# Side-chain replacements in a minibinder against a CHRD domain

A histidine, one of three on the strands of the site, offers a hydrogen-bonding partner amid exposed loops on the target, a CHRD domain-containing protein from Armatimonas sp. An 80-residue minibinder meets this surface with two helices and its N-terminal loop. All structures and effects on binding described here come from computation, and none from measurement.

Target sequence: MLTRRVLCALFALSGALFAGCGSNSGVVPTDYFTTTLLGSQEVPANSAPGVGTASVSTVDGKTRVVVDLLGLTGTITGAHIHVGAPGVNGSIVLNLLTGTGTGTRDTSKPGELHIDFKYDAAVSGLSNKTHYINVHTGLNPGGELRGDLVKA

Starting binder sequence: LNKDSLMSEEEQLREIEFQKEVFLEHIRNTPKKEVPKIIAQYIDFVSHLFPPEEKMTEEDKELLLELIEEFLEEVEEILK

The predicted pose of the binder on its target:
Amino acid sequence: MLTRRVLCALFALSGALFAGCGSNSGVVPTDYFTTTLLGSQEVPANSAPGVGTASVSTVDGKTRVVVDLLGLTGTITGAHIHVGAPGVNGSIVLNLLTGTGTGTRDTSKPGELHIDFKYDAAVSGLSNKTHYINVHTGLNPGGELRGDLVKA
Amino acid sequence: LNKDSLMSEEEQLREIEFQKEVFLEHIRNTPKKEVPKIIAQYIDFVSHLFPPEEKMTEEDKELLLELIEEFLEEVEEILK
């Protein structure tokens, strides 16, 4: 009988290497974070060939997340923001697939994930390399791609 | 469960249940010699959704152990 449940995620990484392109448009985020997601950045590291980018910002007191991933090896089973330093796995703080809000989340193309979504929840305590984004698949249920969020 | 999460306790529990089934399905499709690695990944996954051990309540400790036990029982059924 499954009476209570849940939680984990552990993955290490570092890999913040990029200049995030600034967002465009009429609302300027108050805090802006970017990352590159790689399999080598998971903990334990894996050899998955996919890659992606993400950004996280605060807009109108809510968390906007943009994610674009390519080359995923299987069905997407999870995508999260976690608290955790590079090389450290930590708790889920935001479920990117099920969190409420407005925007788009497109999983229709095999091996790809495209999110541009403003979540109703606001991620608190976000600072340079305190949080990471990862994605899970059926072939890598512990995590396939990870990127540590770097303050831009 | 972790208070830093923006997910409610109910949402966290639903996520754990969903991810448990994903881990179990992976185990069903993986050679038995690799299963201990997958078990370790699940235990690591579920453990990090709780506060550090020194800050866990007794209820947290009981729930964590129950989640791990339930997972291991289902793994045992798969491996029979």

Each step makes one replacement in the current lead, initially the starting binder, and is judged against that lead.

## Step 1: Gln19 to Phe

Binder Gln19, on helix 1, hydrogen-bonds to the backbone of target Thr77. With Phe here, the modelled interface deteriorates sharply. No reliable binding mode emerges, plausibly because a phenyl ring cannot supply the amide's hydrogen bond.

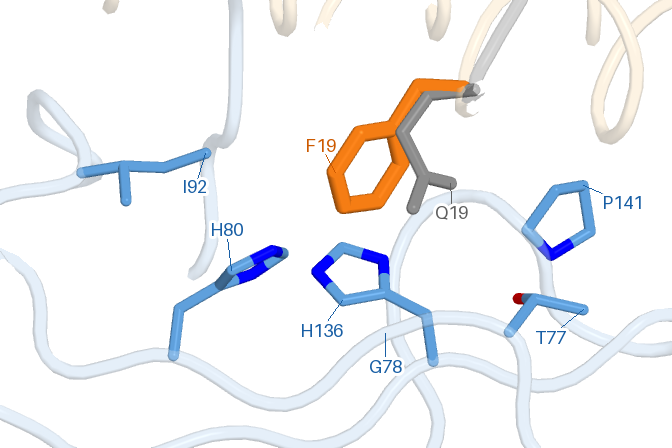
Gln19 to Phe, overlaid on the earlier pose, with the old side chain gray, the new one orange and target residues, including Thr77, His80 and His136, blue. In every panel, a dashed line is a polar contact in that particular model; a bond that most other predictions lack is treated as absent in the text.

## Step 2: Phe18 to Arg

Binder Phe18, also on helix 1, rests against target Thr77. The Arg variant is a much poorer predicted binder. Its placement is uncertain, and a flexible, charged chain probably substitutes badly for a flat ring against threonine.

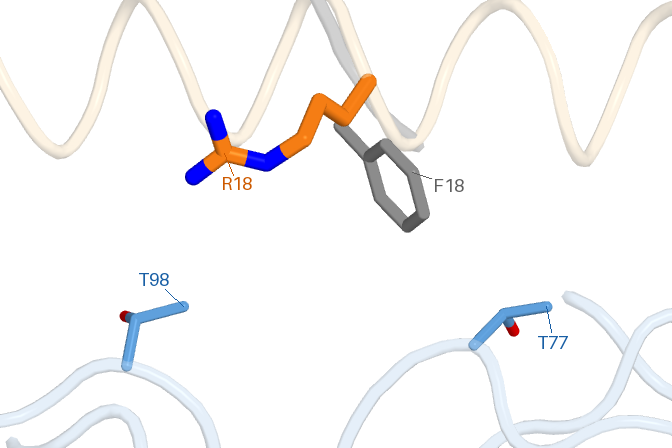
Phe18 to Arg, overlaid on the earlier pose, with target Thr77 and Thr98.

## Step 3: Ile16 to Met

Binder Ile16, on helix 1, has no persistent contact with the target. The Met variant outperforms the starting binder in silico and becomes the current lead.

Met16 makes no lasting contact either, but the binder repositions. Its His26 gains hydrogen bonds to the backbone of target Gly138 and Leu139, its Gln41 meets target Gly142, and its Val22 leaves target Pro141. The benefit appears indirect, perhaps reflecting how an unbranched side chain lets the helix settle.

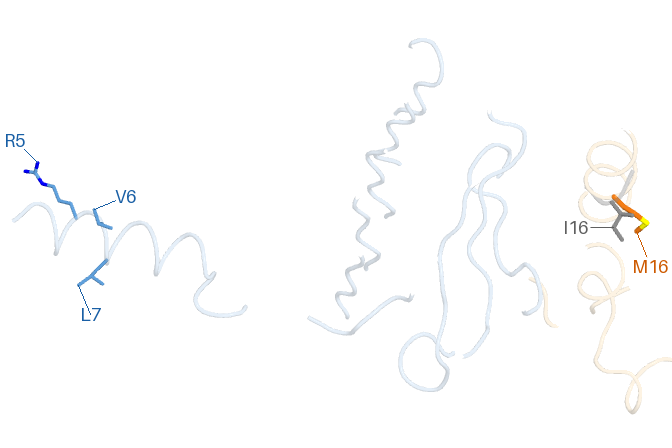
Ile16 to Met, with target Arg5, Val6 and Leu7.

## Step 4: His48 to Gln

Binder His48, on helix 2, lies against target Asn89 and Gly90. It hydrogen-bonds to the Asn89 backbone, while its own backbone bonds to target Ser91. The modelled interface improves greatly with Gln, which is carried forward.

Gln48 stays against target Gly90, hydrogen-bonds to target His82 and forms a backbone-to-backbone bond with target Ile92. The backbone of binder Phe50 now bonds to target Ser91, although binder Asn2, Leu6 and Met7 lose contacts with target Ser91, Val93 and Ile92, respectively. The flexible amide probably reaches His82 in a way the ring cannot.

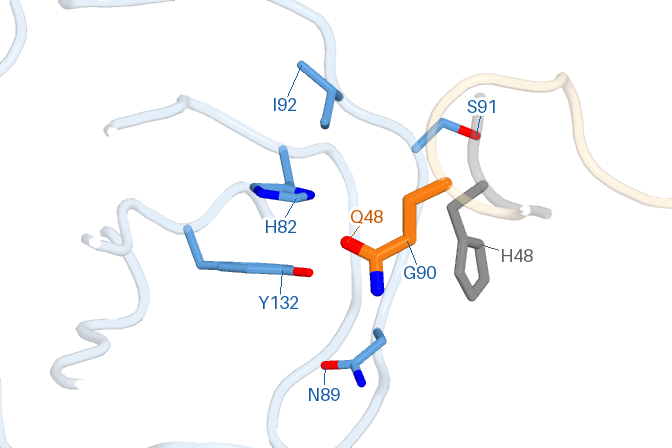
His48 to Gln, with target His82, Asn89, Gly90, Ser91 and Ile92.

## Step 5: Gln19 to Phe

This replacement recurs in the lead carrying Met16 and Gln48, where binder Gln19 still bonds to the backbone of target Thr77. The variant underperforms badly in silico. Phe19 finds no stable partner, the binder moves, and its Phe23 loses target Gly142. The missing hydrogen bond is again a likely cause.

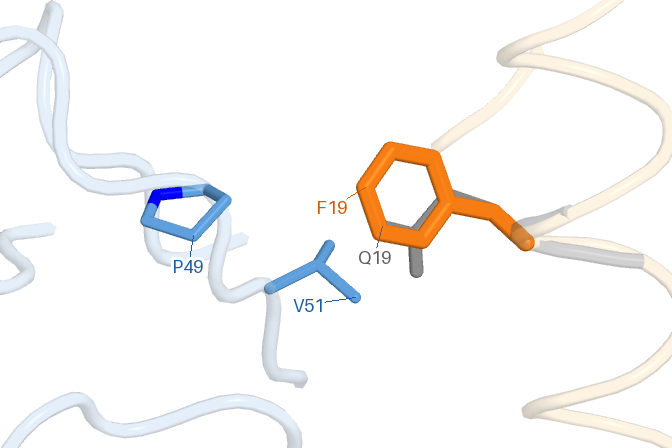
Gln19 to Phe, with the old binder overlaid on the new pose beside target Pro49 and Val51.

## Step 6: Ser5 to Leu

Binder Ser5, in the N-terminal loop, only grazes target Ile92 and Val93. The Leu variant is a better predicted binder and takes over as the current lead.

Leu5 nestles against target Ile92, Val93 and Leu94, a nonpolar stretch that probably suits a larger hydrocarbon side chain. Binder Asn2 gains a hydrogen bond to the Ile92 backbone, and binder Phe45 and Gln48 settle against target His80 and His82, respectively. In exchange, binder Leu6 gives up its backbone bond with target Val93 and its contacts with target Ala122 and Val123.

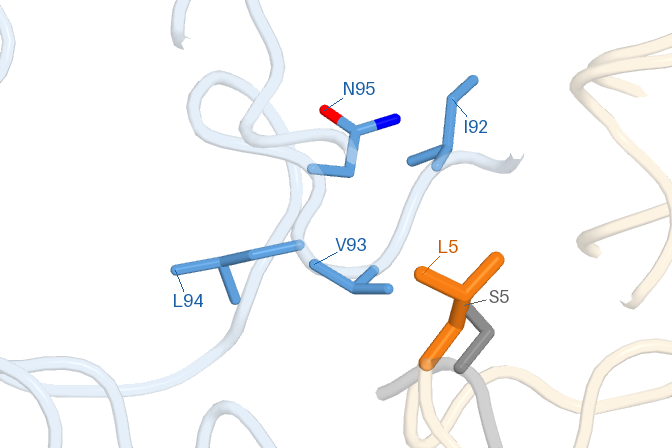
Ser5 to Leu, with the old binder overlaid on the new pose beside target Ile92, Val93, Leu94 and Asn95.

## Step 7: Gln48 to Leu

Binder Gln48 touches target His82 and Gly90 and hydrogen-bonds to His82 and the target Ile92 backbone. With Leu, the modelled interface deteriorates. Leu48 keeps the backbone bond but lies against target Asn89, Gly90 and Ser91, and binder Pro52 loses contact with Ser91. Nonpolar contact seemingly cannot make up for the bond to His82.

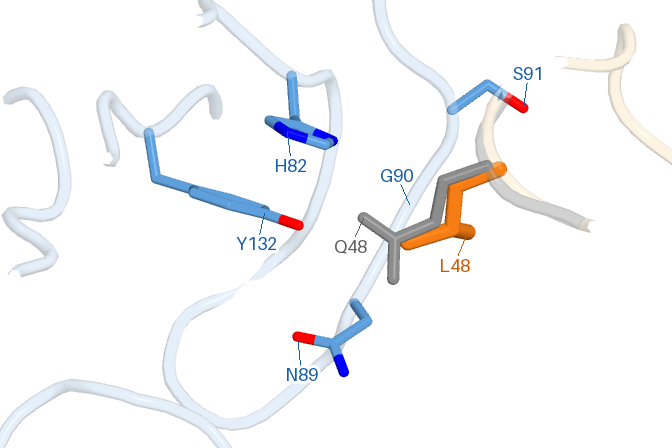
Gln48 to Leu, with target His82, Asn89, Gly90 and Ser91.

## Step 8: Phe18 to Leu

The ring of binder Phe18 still leans on target Thr77. Leu gives a far poorer predicted binder. It scarcely reaches Thr77, suggesting that hydrophobicity without the ring's breadth is insufficient. Binder Leu6 gains contacts with target Val93, Leu94 and Ala122, while binder Asn2 and Pro52 lose theirs with target Ile92 and Ser91.

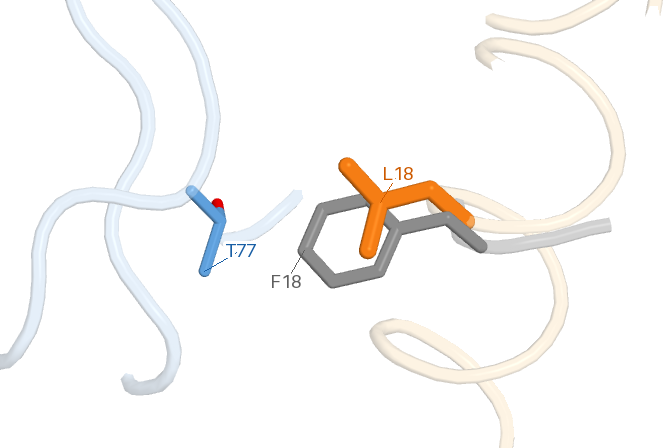
Phe18 to Leu, with target Thr77.

## Step 9: Phe23 to Met

Binder Phe23, on helix 1, sits against Pro141 and Gly142 in a target loop. In silico, the Met variant underperforms by a wide margin. It cannot be placed reliably, possibly because a flexible thioether lacks the flat face that stacks well on proline and glycine.

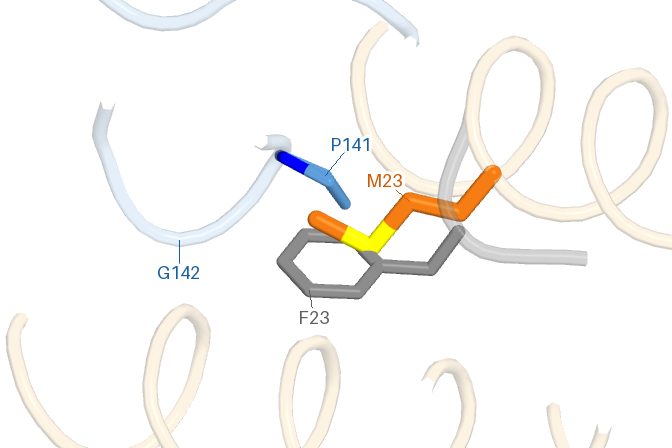
Phe23 to Met, with target Pro141 and Gly142.

## Step 10: Phe23 to Tyr

This replacement adds a hydroxyl to the binder ring that covers target Pro141 and Gly142. The modelled interface deteriorates markedly. Tyr23 hydrogen-bonds to the backbone of both residues but stacks only on Pro141. Binder Phe45 gains target Ile92, and binder Pro52 leaves target Ser91. The new bonds may not repay the cost of stripping water from the hydroxyl and disturbing the ring's fit.

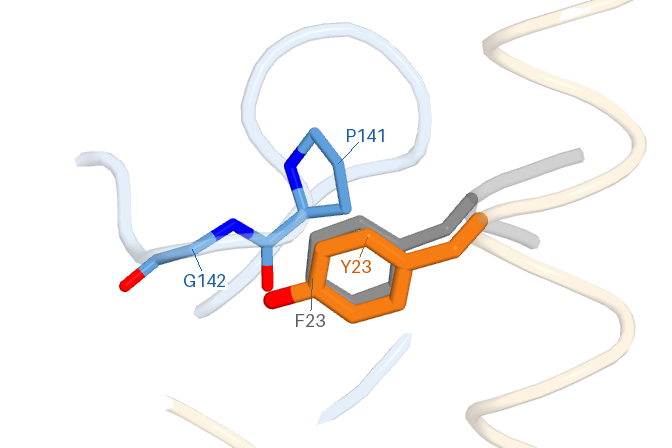
Phe23 to Tyr, with target Pro141 and Gly142.

## Step 11: Gln41 to Tyr

Binder Gln41, on helix 2, brushes target Pro44. The Tyr variant is a much poorer predicted binder, with no dependable placement. The ring may be too bulky here, though so light an original contact explains little.

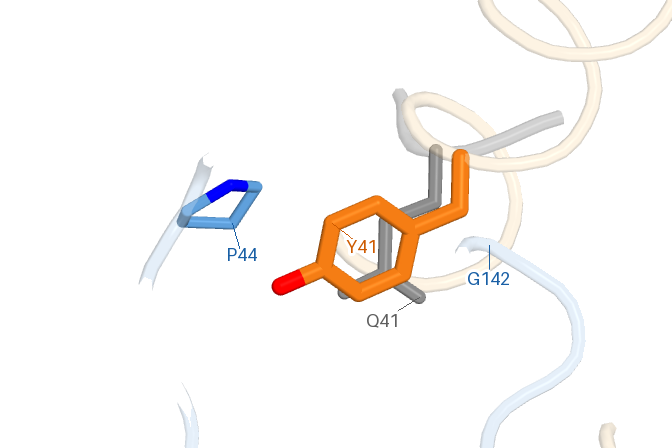
Gln41 to Tyr, overlaid on the earlier pose, with target Pro44 and Gly142.

## Step 12: Phe50 to Asn

Binder Phe50, in the loop after helix 2, bonds through its backbone to target Ser91. The Asn variant underperforms severely in silico. That bond survives, but the binder shifts, its Asn2 loses the bond to target Ile92, and its Leu5 leaves target Ile92 and Val93. The ring may support the binder's own structure.

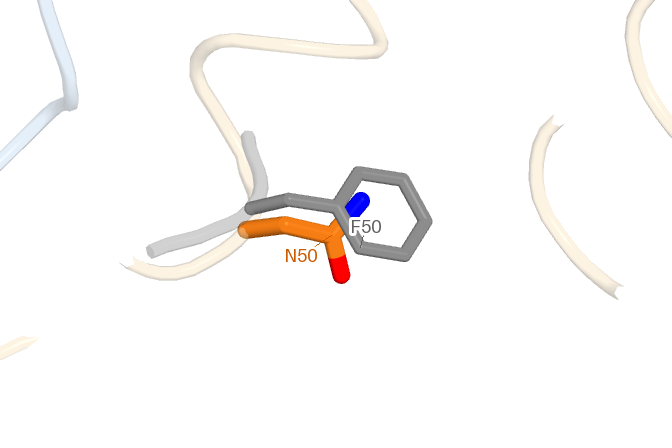
Phe50 to Asn, with the old binder overlaid on the new pose and no target residue near enough to draw.

## Step 13: Gln19 to Arg

Arg replaces the binder amide that bonds to the backbone of target Thr77. The result is a far poorer predicted binder, lacking a well-defined binding mode. Arg can donate hydrogen bonds, so the length and neutrality of Gln probably matter too.

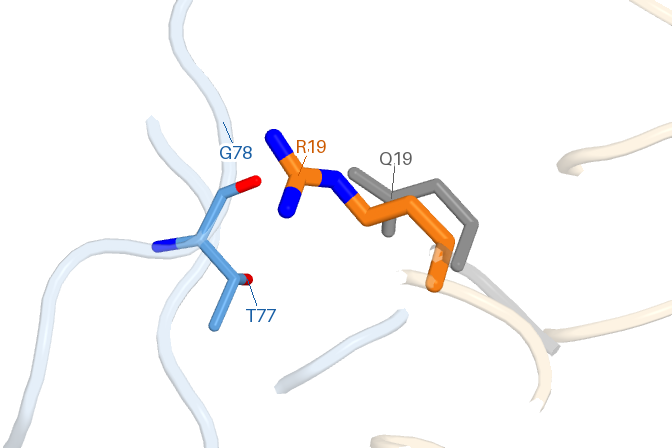
Gln19 to Arg, overlaid on the earlier pose, with target Thr77 and Gly78.

## Step 14: Glu34 to Asp

Binder Glu34, on helix 2, makes no sustained target contact. The modelled interface is essentially unchanged, and the current lead keeps Glu. Asp34 also stays clear of the target, which probably explains why the shorter acid is tolerated.

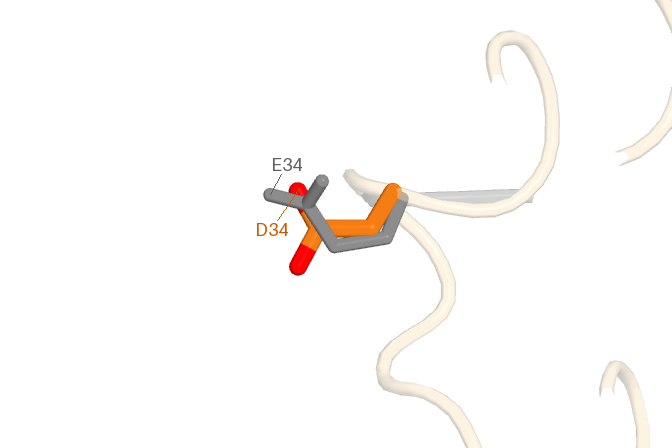
Glu34 to Asp, with no target residue near enough to draw.

## Step 15: Pro51 to Asn

Binder Pro51, a loop residue, makes glancing contact with target Ser91. With Asn, the modelled interface deteriorates steeply. The light contact persists, but the binder moves: its Gln48 no longer rests against target His82, although its Glu53 gains a salt bridge with target Lys129. Proline's rigidity may help hold this loop in position.

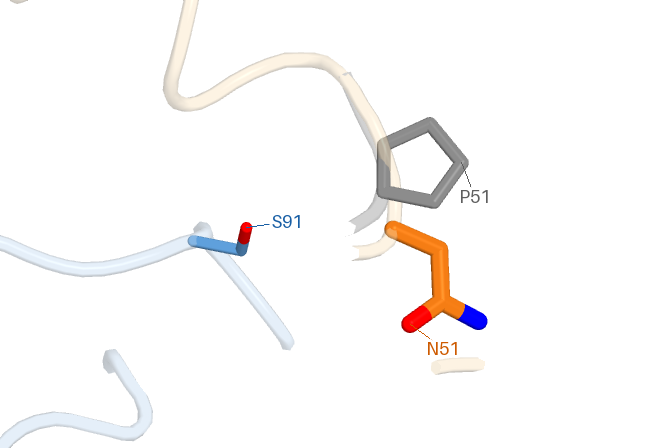
Pro51 to Asn, with target Ser91.

## Step 16: Gln48 to Tyr

Binder Gln48 engages target His82, Gly90 and the Ile92 backbone. The Tyr variant greatly underperforms the current lead in silico. Like Leu, Tyr keeps the backbone bond and lies along target Asn89, Gly90 and Ser91 without engaging His82. Its rigid ring presumably cannot put a polar group where the amide does.

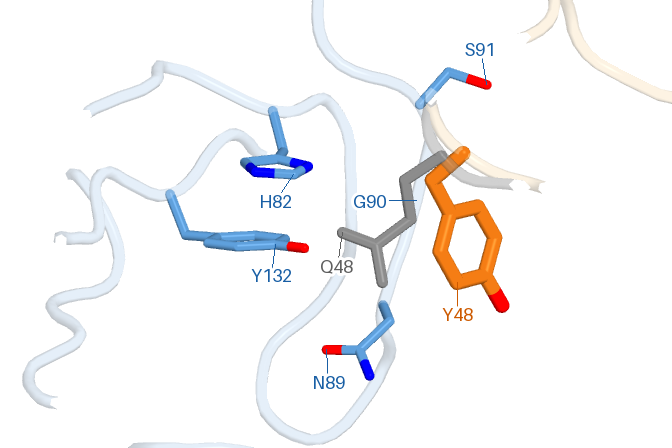
Gln48 to Tyr, with target His82, Asn89, Gly90 and Ser91.

## Ser5 to Leu, Ile16 to Met and His48 to Gln together

The best design overall is the lead from step 6, which carries these three replacements. It is a far better predicted binder than the starting design, and its interface is modelled with confidence.

Final binder sequence: LNKDLLMSEEEQLREMEFQKEVFLEHIRNTPKKEVPKIIAQYIDFVSQLFPPEEKMTEEDKELLLELIEEFLEEVEEILK

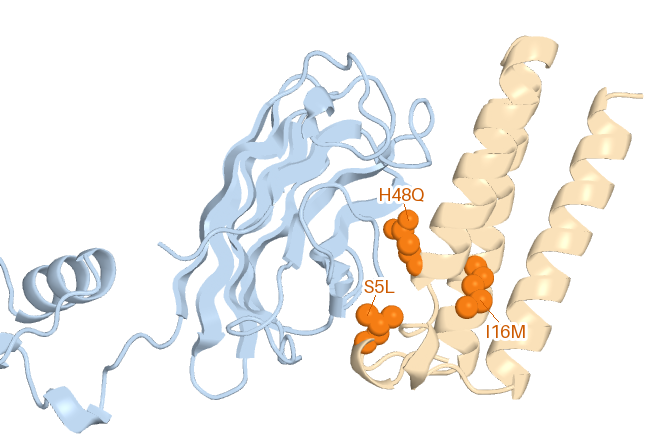
The final complex, with the target pale blue, the binder pale orange and the replaced side chains Leu5, Met16 and Gln48 as orange spheres.

## What this target wants from a binder

On binder helix 1, the predictions favor Phe18 against target Thr77, the neutral amide of Gln19 at that threonine's backbone, and Phe23 over target Pro141 and Gly142. On helix 2, they favor an amide at position 48 that reaches target His82. Nearby, binder Asp44 bonds to target Asn89 and binder Phe45 meets target His80 and His136, though neither position is varied here. In the binder's N-terminal loop, nonpolar Leu5 suits the target stretch from Ile92 to Leu94.

The predictions also favor binder Met16, Gln41, Phe50 and Pro51, so a side chain with little target contact is not necessarily free to change. They disfavor trading either helix 1 ring for a non-aromatic chain, adding a hydroxyl at position 23, and giving up the amide at position 19 or 48. A new hydrogen bond or salt bridge is no guarantee of better predicted binding when existing packing is lost.